# Shaping an antibody against a Caulobacter DUF6894 protein

A cysteine just past the end of a helix marks this site on the target, a DUF6894 domain-containing protein from Caulobacter. All structures and binding outcomes here are computed predictions, and none comes from an assay.

Target sequence: MTTFHFDIDSDGAATTEQVDAADAPAAIRQALLLVSEILRDHALCDHTAISLRISVRSQDEQVVWQGSARGLQPVVEDNDVKDPGETRADRPGSNPL

Starting antibody Fv: VH: QVQLVQSGAEVKKPGASVKVSCKGSGYTFNFYDIHWVRQAPGQRLEWIGEIDPSDGETKYNQKFKGRVTLTVDISASTAYMELSSLRSEDTAVYYCARPMIKSNPYRFFIIWGQGTLVTVSS VL: DVVMTQSPLSLPVTPGEPASISCRSSQSLLDSNGYTYLNWYLQKPGQSPQLLIYGASNRFSGVPDRFSGSGSGTDFTLKISRVEAEDVGVYYCMQSLQTPYTFGQGTKVEIK

Backbone model:
């Protein structure tokens, strides 16, 4: 088992997760599962915008895999309406994963 | 399917402890926080605390300070809530709940366990 | 702690009629990014809570469009345009701006 680091930037919220896997292919499969869960969670909300970047790093800081997904909801011209899902959103008081 | 399945009902005496389990399935357990919420009969929902399974970091409602302990067993995809020094007012249904993944900007609970009734009576 | 106050606490309704539930917080739920940390749940009889509305006004997936949320800052409203028999239960607002997360007292909606 080897430690990998998942660097995740989703809609402006950046986190790093430590993941143990047998090798890089196993870590990459876990990263694919994570992307699928993030996309599923977005699909459950009434917002279709997404900005996702993920990197898998080995213990020696080498990036062994990267993925991204981006979708933008067209902006309605009405500056009085604000939806955090279209901008950077950090959860106050949350801990990184 | 994504679900949280809790342990069965418990009957305890004052001064005892209870440990409720919450098993997650259908998702990658360590990617999500687990929250605990209780509801005494006829009362509002009350947040107890949260745990991050990846590093074991916890936050507790100060109302339960020193009496509640949240833990996880990642290999079993199971979270635990232990409440000690039980009182009759701790009689409640205890829920585990999972938010969206932390990369989502919203903090709300989308998956709830079925609830565990803990009855504290002498 | 952020105090959440709901009114009414009991709301008998006739099927097909509208319903409106108020929720007020003791402080603003708007963060510096413009997000409002106000959520609505329905707890049907004998069930766990289920999410209806997040971010004050956004319907969660699968929630019928007869449910709508509005408000900002400290004053929020949940509306049901035409109550159906399946809508009975207790409605809770919740703030998730800061820990401890807190809920309103609940509004029991029932068919009269």
């Amino acid at each position: 088992m080897t430690t990998f680091h998942f660097d995740i930037d989703s809609d402006g919220a950046a986190t790093t997760e430590q993941v143990d896997a047998a090798d890089a292919p196993a870590a990459i499969r876990q990263a694919l599962l994570l992307v699928s869960e993030i996309l599923r969670d977005h699909a459950l909300c009434d917002h279709t915008a997404i900005s996702l970047r993920i990197s898998v790093r080995s213990q020696d800081e080498q990036v062994v895999w990267q993925g991204s997904a981006r979708g933008l909801q067209p902006v309605v011209e009405d500056n009085d309406v604000k939806d955090p899902g279209e901008t950077r959103a950090d959860r106050p008081g949350s801990n990184p994963l | 399917q994504v679900q949280l399945v809790q342990s069965g009902a418990e009957v305890k005496k004052p001064g005892a402890s209870v440990k409720v389990s919450c098993k997650g399935s259908g998702y990658t357990f360590n990617f999500y926080d687990i929250h605990w919420v209780r509801q005494a009969p006829g009362q509002r929902l009350e947040w107890i605390g949260e745990i991050d399974p990846s590093d074991g970091e916890t936050k507790y409602n100060q109302k339960f300070k020193g009496r509640v302990t949240l833990t996880v067993d990642i290999s079993a995809s199971t979270a635990y809530m232990e409440l000690s020094s039980l009182r009759s007012e701790d009689t409640a249904v205890y829920y585990c709940a999972r938010p969206m993944i932390k990369s989502n900007p919203y903090r709300f609970f989308i998956i709830w366990g079925q609830g565990t009734l803990v009855t504290v009576s002498s | 702690d952020v105090v959440m106050t709901q009114s009414p606490l009991s709301l008998p309704v006739t099927p097909g009629e509208p319903a409106s539930i108020s929720c007020r917080s003791s402080q603003s739920l708007l963060d510096s990014n413009g997000y409002t940390y106000l959520n609505w749940y329905l707890q049907k009889p004998g069930q766990s809570p289920q999410l209806l509305i997040y971010g004050a006004s956004n319907r969660f997936s699968g929630v019928p469009d007869r449910f709508s949320g509005s408000g900002s800052g400290t004053d929020f409203t949940l509306k049901i345009s035409r109550v159906e028999a399946e809508d009975v239960g207790v409605y809770y607002c919740m703030q998730s701006l800061q820990t401890p997360y807190t809920f309103g007292q609940g509004t029991k909606v029932e068919i009269k």

Antibody residues carry HC (heavy chain) or LC (light chain), while target residues have no prefix. Numbering is sequential along each chain.

At the start, HC T28 and HC Y32 hydrogen-bond to E37, HC R98 forms a salt bridge with D41, and HC I101 lies against L34 and I38. HC M100, HC F108 and LC Y54 surround the cysteine, C45. Each round modifies the current lead, the best design so far.

## Round 1

What do LC Y35R in CDR-L1 and LC Y54F in the framework do?

Predicted binding stays level, and the lead is kept. LC 35 has no stable contact as either residue. LC F54 meets C45 as the tyrosine does, suggesting that the ring suffices for this contact.

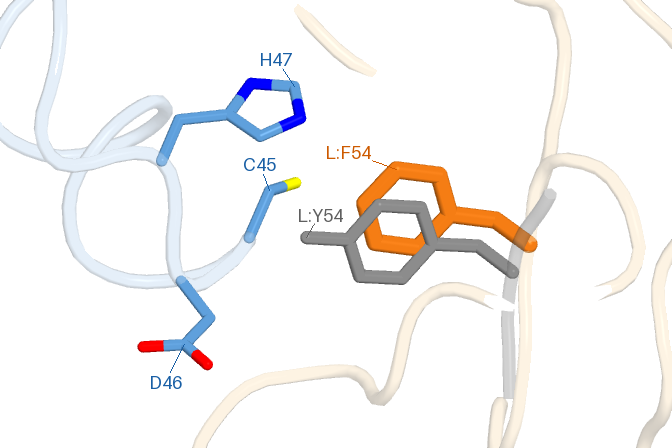
LC Y54F is shown near C45, D46 and H47, with the old side chain gray, the new one orange and target residues blue. Dashes in these pictures mark polar contacts in a single prediction; the text goes by what most predictions agree on, which may be fewer bonds.

## Round 2

How does HC P99E in CDR-H3 fare?

It is predicted to weaken binding and is dropped. The proline has no lasting target contact, so it may matter by restraining the loop's shape. The variant cannot be placed reliably enough to check.

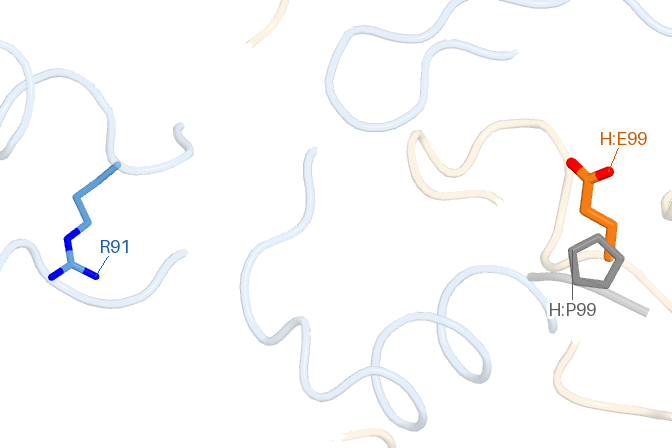
HC P99E is shown with R91.

## Round 3

What comes of HC S54K in CDR-H2 with HC S103L in CDR-H3?

The pair roughly ties by the score and is not kept. HC 54 only grazes the target either way. The leucine turns a marginal contact into packing against I8 and T15, but the shifted complex shows no net benefit.

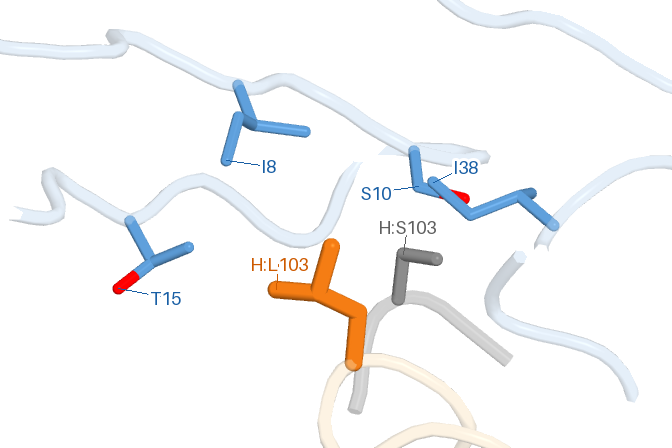
HC S103L appears with I8, S10, T15 and I38.

## Round 4

What if CDR-H3 takes HC K102R, HC S103D, HC Y106I and HC R107S?

The set is predicted to diminish binding, so the lead stands. The original residues touch the target lightly at most, and the new arrangement is uncertain. Making the loop less positive may suit this acidic site poorly.

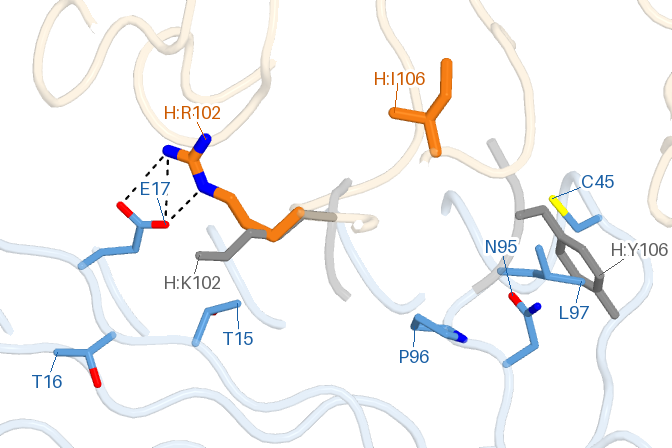
HC K102R and HC Y106I appear with residues including T15, E17 and C45.

## Round 5

How do HC K59Q (CDR-H2), HC R98D and HC I110V (CDR-H3), and LC G34L (CDR-L1) perform together?

They are far inferior by the score and are discarded. HC R98D replaces the salt-bridge partner of D41 with a like charge. Repulsion is a plausible cause, though four changes and an unreliable structure leave it unproven.

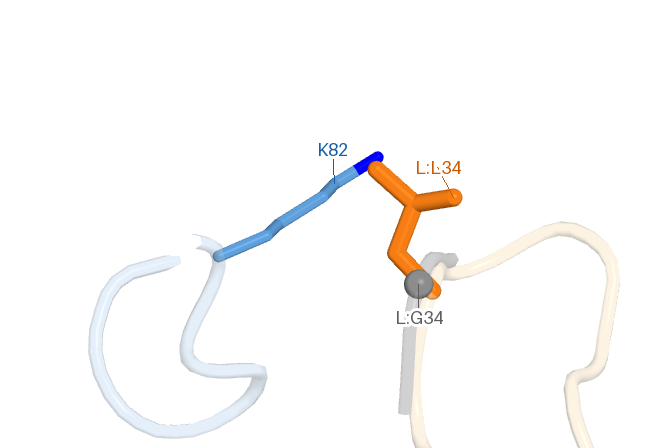
LC G34L is shown with K82, the variant overlaid on the earlier design's pose.

## Round 6

What follows from HC Y106W and HC R107V in CDR-H3, plus LC D31I and LC T36F in CDR-L1?

They are predicted to weaken binding and are left behind. Of the original residues, only HC Y106 even brushes the target, at C45. With no trustworthy structure for this more hydrophobic variant, contacts do not explain the loss.

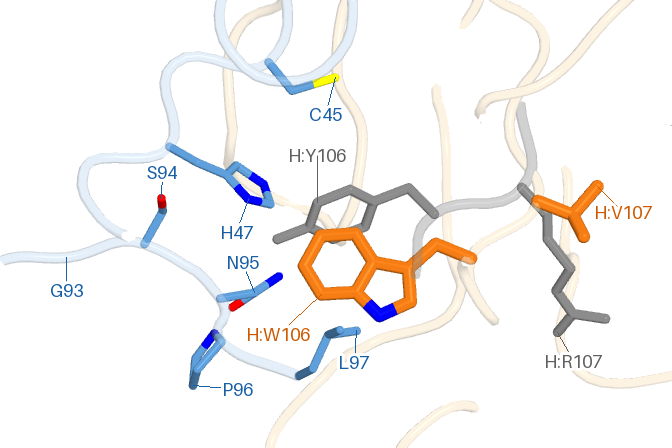
HC Y106W and HC R107V appear with residues including C45 and H47.

## Round 7

What about HC Y106T with LC Y35I, in those same loops?

Predicted binding is little changed, and the lead stays. Neither new residue holds a contact. As the antibody shifts, HC F31 reaches I8 and E17 while HC I101 loses its backbone hydrogen bond to D41, perhaps an even trade.

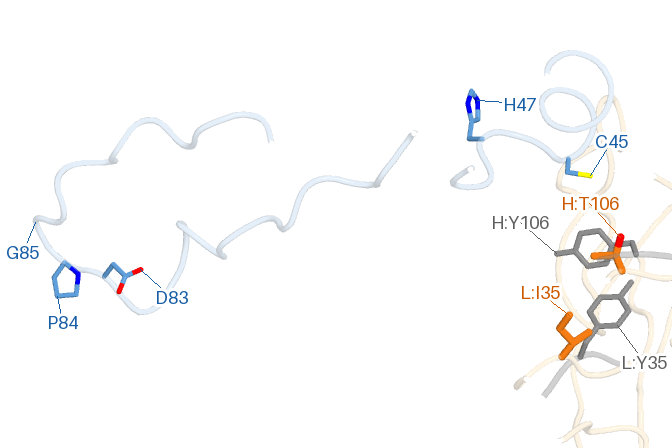
HC Y106T and LC Y35I appear with residues including C45 and P84.

## Round 8

Where do HC Y32H in CDR-H1 and LC Y37F in CDR-L1 leave the design?

It is inferior by the score and is set aside. HC Y32 both rests on E37 and hydrogen-bonds to it, whereas LC Y37 has no stable partner. The smaller histidine may cover E37 less well, but its placement is uncertain.

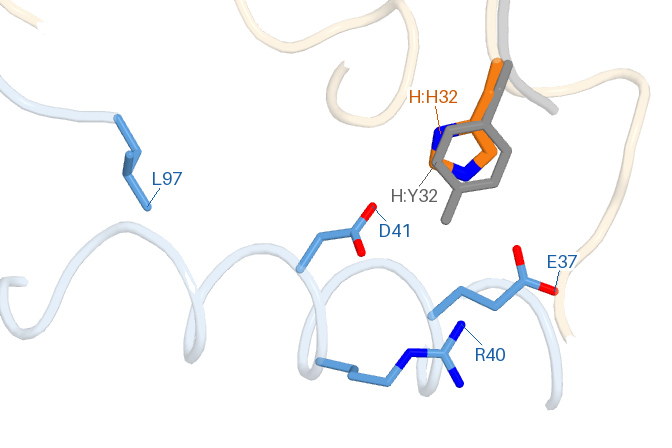
HC Y32H is shown with E37, R40 and D41.

## Round 9

What does HC Y32F do alone?

Predicted binding holds about steady, so the lead keeps tyrosine. Phenylalanine gives up the hydrogen bond to E37 but still lies against it. The hydroxyl seems dispensable, although new contacts with R40 and D41 elsewhere may compensate.

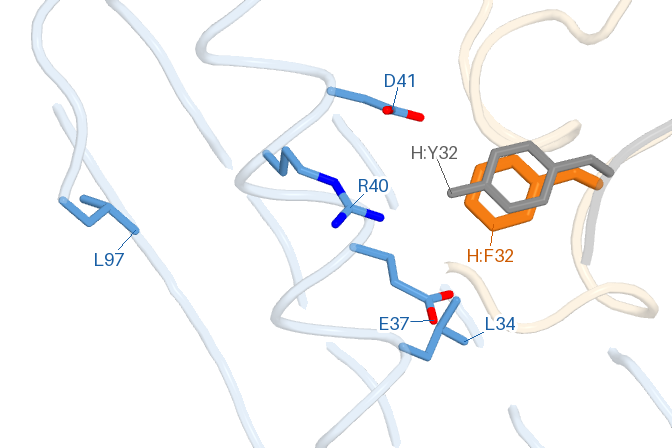
HC Y32F is shown with L34, E37, R40 and D41.

## Round 10

What happens when HC Y32F joins HC T28L in CDR-H1, along with HC Y106L and LC Y35N?

The combination is predicted to diminish binding and is dropped. Leucine cannot reproduce the side-chain hydrogen bond from HC T28 to E37, so CDR-H1 loses both hydroxyls facing that carboxylate. This may be the cost, though no dependable structure confirms it.

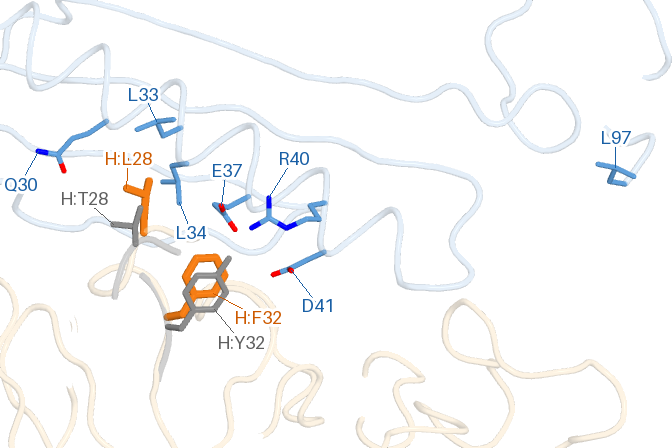
HC T28L and HC Y32F appear with residues including L33, L34 and E37.

## Round 11

How do LC D31E, LC Y37E, LC F60R and LC L97V, spread over all three light-chain CDRs, compare?

They come out about even by the score and are not adopted. Only LC F60 starts with a firm contact, against L44. The charged arginine merely skims that leucine, but HC I110 moves against it, possibly compensating.

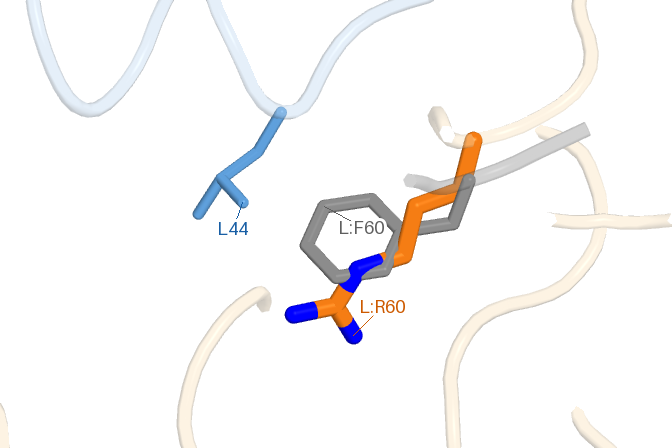
LC F60R is shown with L44.

## Round 12

What is the effect of HC K102F in CDR-H3 with LC F60W in CDR-L2?

The pair is predicted to weaken binding, leaving the lead in place. Phenylalanine removes a positive charge near E17, and tryptophan adds bulk beside L44. Either could matter, and the new contacts cannot be assigned.

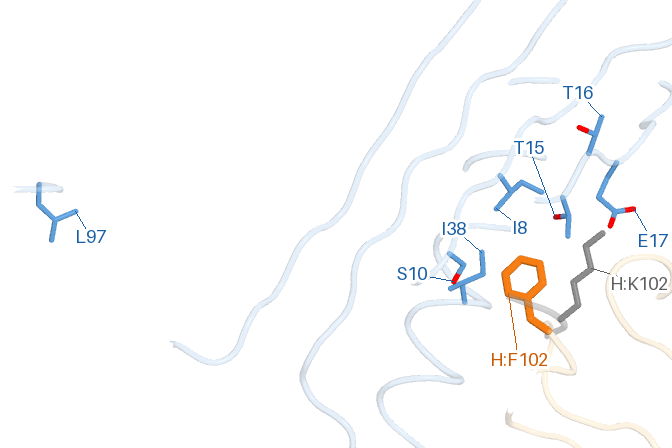
HC K102F appears with residues including I8, T15 and E17.

## Round 13

What does HC I101Y in CDR-H3 do alone?

It is predicted to boost binding greatly and becomes the current lead. Isoleucine contacts L34 and I38 on the helix. Tyrosine keeps both, extends to I8 and E17 on the strands, and hydrogen-bonds to T15 and E17. A long ring with a polar tip appears to suit this hydrophobic patch and its polar rim, outweighing the lost backbone bond to D41.

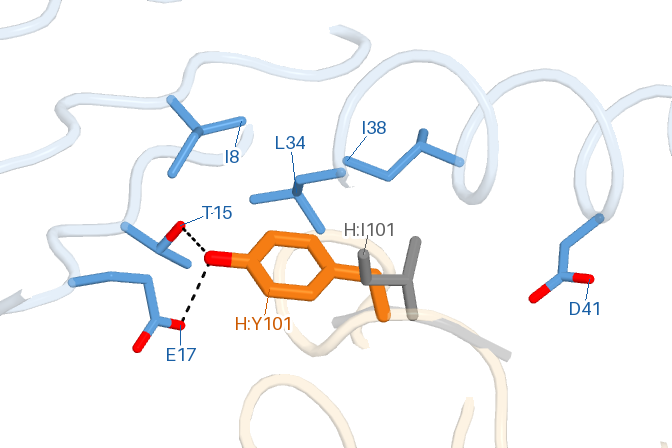
HC I101Y is shown with I8, T15, E17, L34, I38 and D41.

## Round 14

How does HC Y32F fare alongside HC S103T in CDR-H3?

The pair is superior by the score, and both changes enter the lead. Threonine, one methyl group larger, settles against S10, A13 and T15, which serine only grazes. HC F32 stays on E37 without a hydrogen bond, and HC Y101 trades its bond to T15 for packing. Threonine is the likelier contributor, since HC Y32F alone is neutral, albeit in an earlier lead.

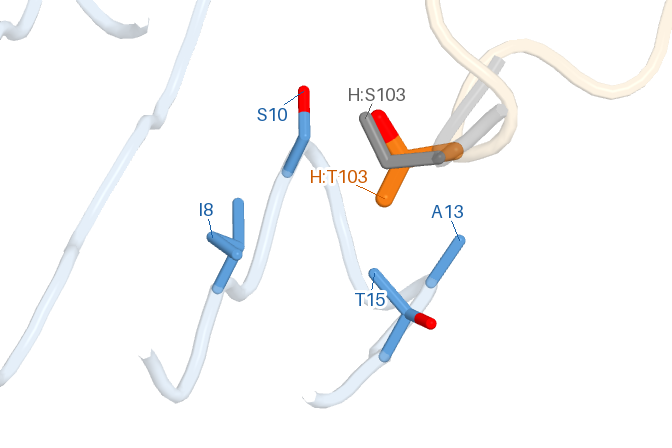
HC S103T is shown with I8, S10, A13 and T15.

## Round 15

What results from HC M100F and HC N104L in CDR-H3, with HC D33Y in CDR-H1 and LC D31H in CDR-L1?

They are predicted to diminish binding and are not kept. HC F100 adds L44 to methionine's contacts with D41 and C45, and HC L104 newly reaches D41 and H42. The other two make no stable contact. HC I110 loses D41 and LC F60 loses C45, but the contacts give no clear explanation.

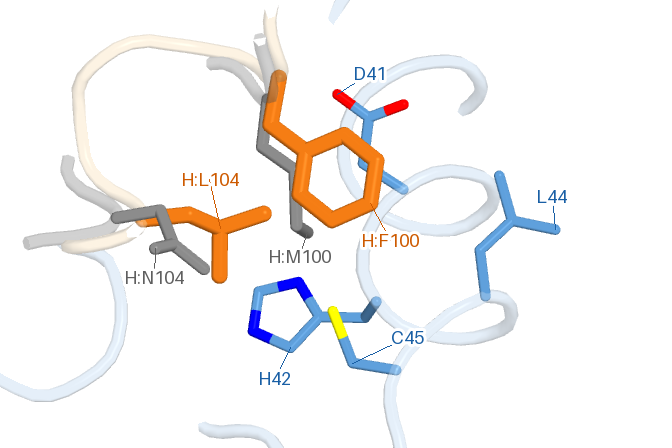
HC M100F and HC N104L appear with D41, H42, L44 and C45.

## Round 16

What do HC F32L in CDR-H1 and HC F108W in CDR-H3 bring?

They are predicted to weaken binding sharply, so the lead is retained. The positions keep their respective partners, E37 and C45, yet HC T28 loses a hydrogen bond to E37 and HC Y101 loses I8. Despite a new salt bridge from HC R98 to E37, the altered shapes may disturb the surrounding fit.

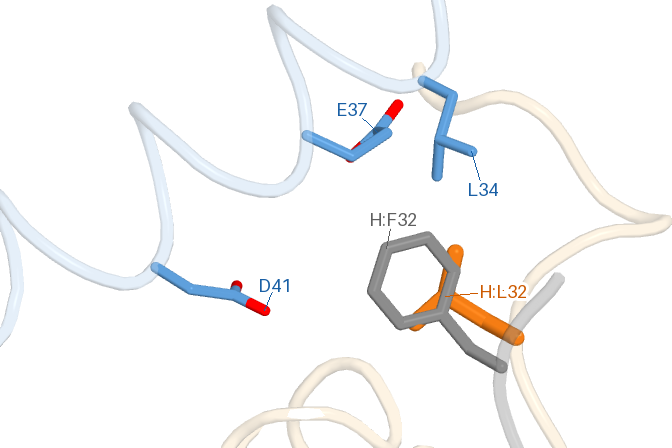
HC F32L is shown with L34, E37 and D41.

## Round 17

How do HC N30Q and HC F32Y (CDR-H1), HC N104Y (CDR-H3) and LC T99Y (CDR-L3) perform?

Together they are predicted to strengthen binding, and all four join the lead. HC Y104 lies against H42 and C45, where asparagine has no stable contact. HC Y32 regains its hydrogen bond to E37, HC Q30 brushes V19 and the target's Q30, and LC 99 stays unengaged. The added ring and restored hydroxyl may both help, but neither is isolated here.

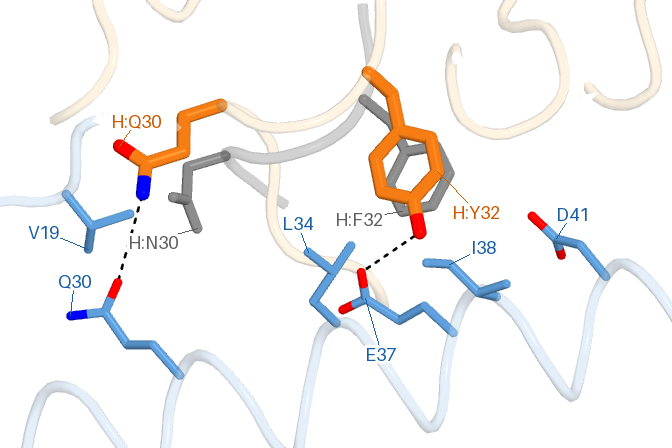
HC F32Y and HC N30Q appear with target residues including V19, Q30 and E37.

## Round 18

What happens with HC Y32F, HC Y101N, LC Y54L and LC F60W, all at the interface?

The variant is far inferior by the score and is discarded. HC N101 hydrogen-bonds to D41 and keeps I38 but gives up I8, T15, E17 and L34. LC L54 scarcely reaches C45 and loses tyrosine's bond to the D46 backbone. HC F32 drops its bond to E37, while LC W60 adds C45. Given round 13, losing HC Y101 probably explains part of the decline.

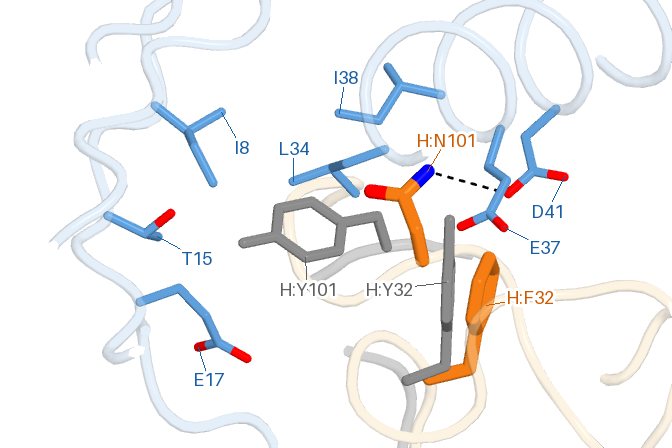
HC Y101N and HC Y32F appear with residues including I8, E17, E37, I38 and D41.

## The resulting design

The best design is the lead from round 17, far superior to the start by the score. It carries HC N30Q, HC I101Y, HC S103T, HC N104Y and LC T99Y.

Its sequence: VH: QVQLVQSGAEVKKPGASVKVSCKGSGYTFQFYDIHWVRQAPGQRLEWIGEIDPSDGETKYNQKFKGRVTLTVDISASTAYMELSSLRSEDTAVYYCARPMYKTYPYRFFIIWGQGTLVTVSS VL: DVVMTQSPLSLPVTPGEPASISCRSSQSLLDSNGYTYLNWYLQKPGQSPQLLIYGASNRFSGVPDRFSGSGSGTDFTLKISRVEAEDVGVYYCMQSLQYPYTFGQGTKVEIK

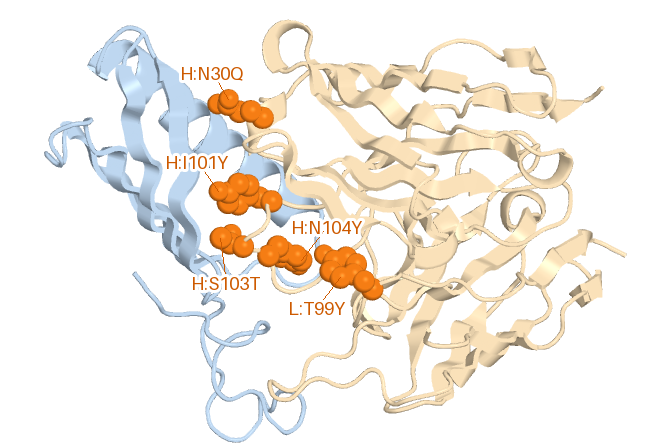
The whole complex shows the target in pale blue, the binder in pale orange and side chains that differ from the start as orange spheres.

## What this target wants

The predictions most clearly favor tyrosine at HC 101, spanning L34, I38 and I8 while hydrogen-bonding to E17. Threonine at HC 103 against the strands and tyrosine at HC 104 against H42 and C45 also feature, though each arrives with other changes.

Along the helix, the favored designs offer D41 an arginine at HC 98, and give E37 a threonine at HC 28 and tyrosine or phenylalanine at HC 32. Around C45 they keep methionine at HC 100 and rings at HC 108 and LC 54.

The predictions argue against glutamate in place of HC P99. Less certainly, since the changes come in groups, they disfavor a less positive CDR-H3, a short polar residue at HC 101, and histidine or leucine at HC 32. Extra hydrophobic contact alone does not reliably boost predicted binding.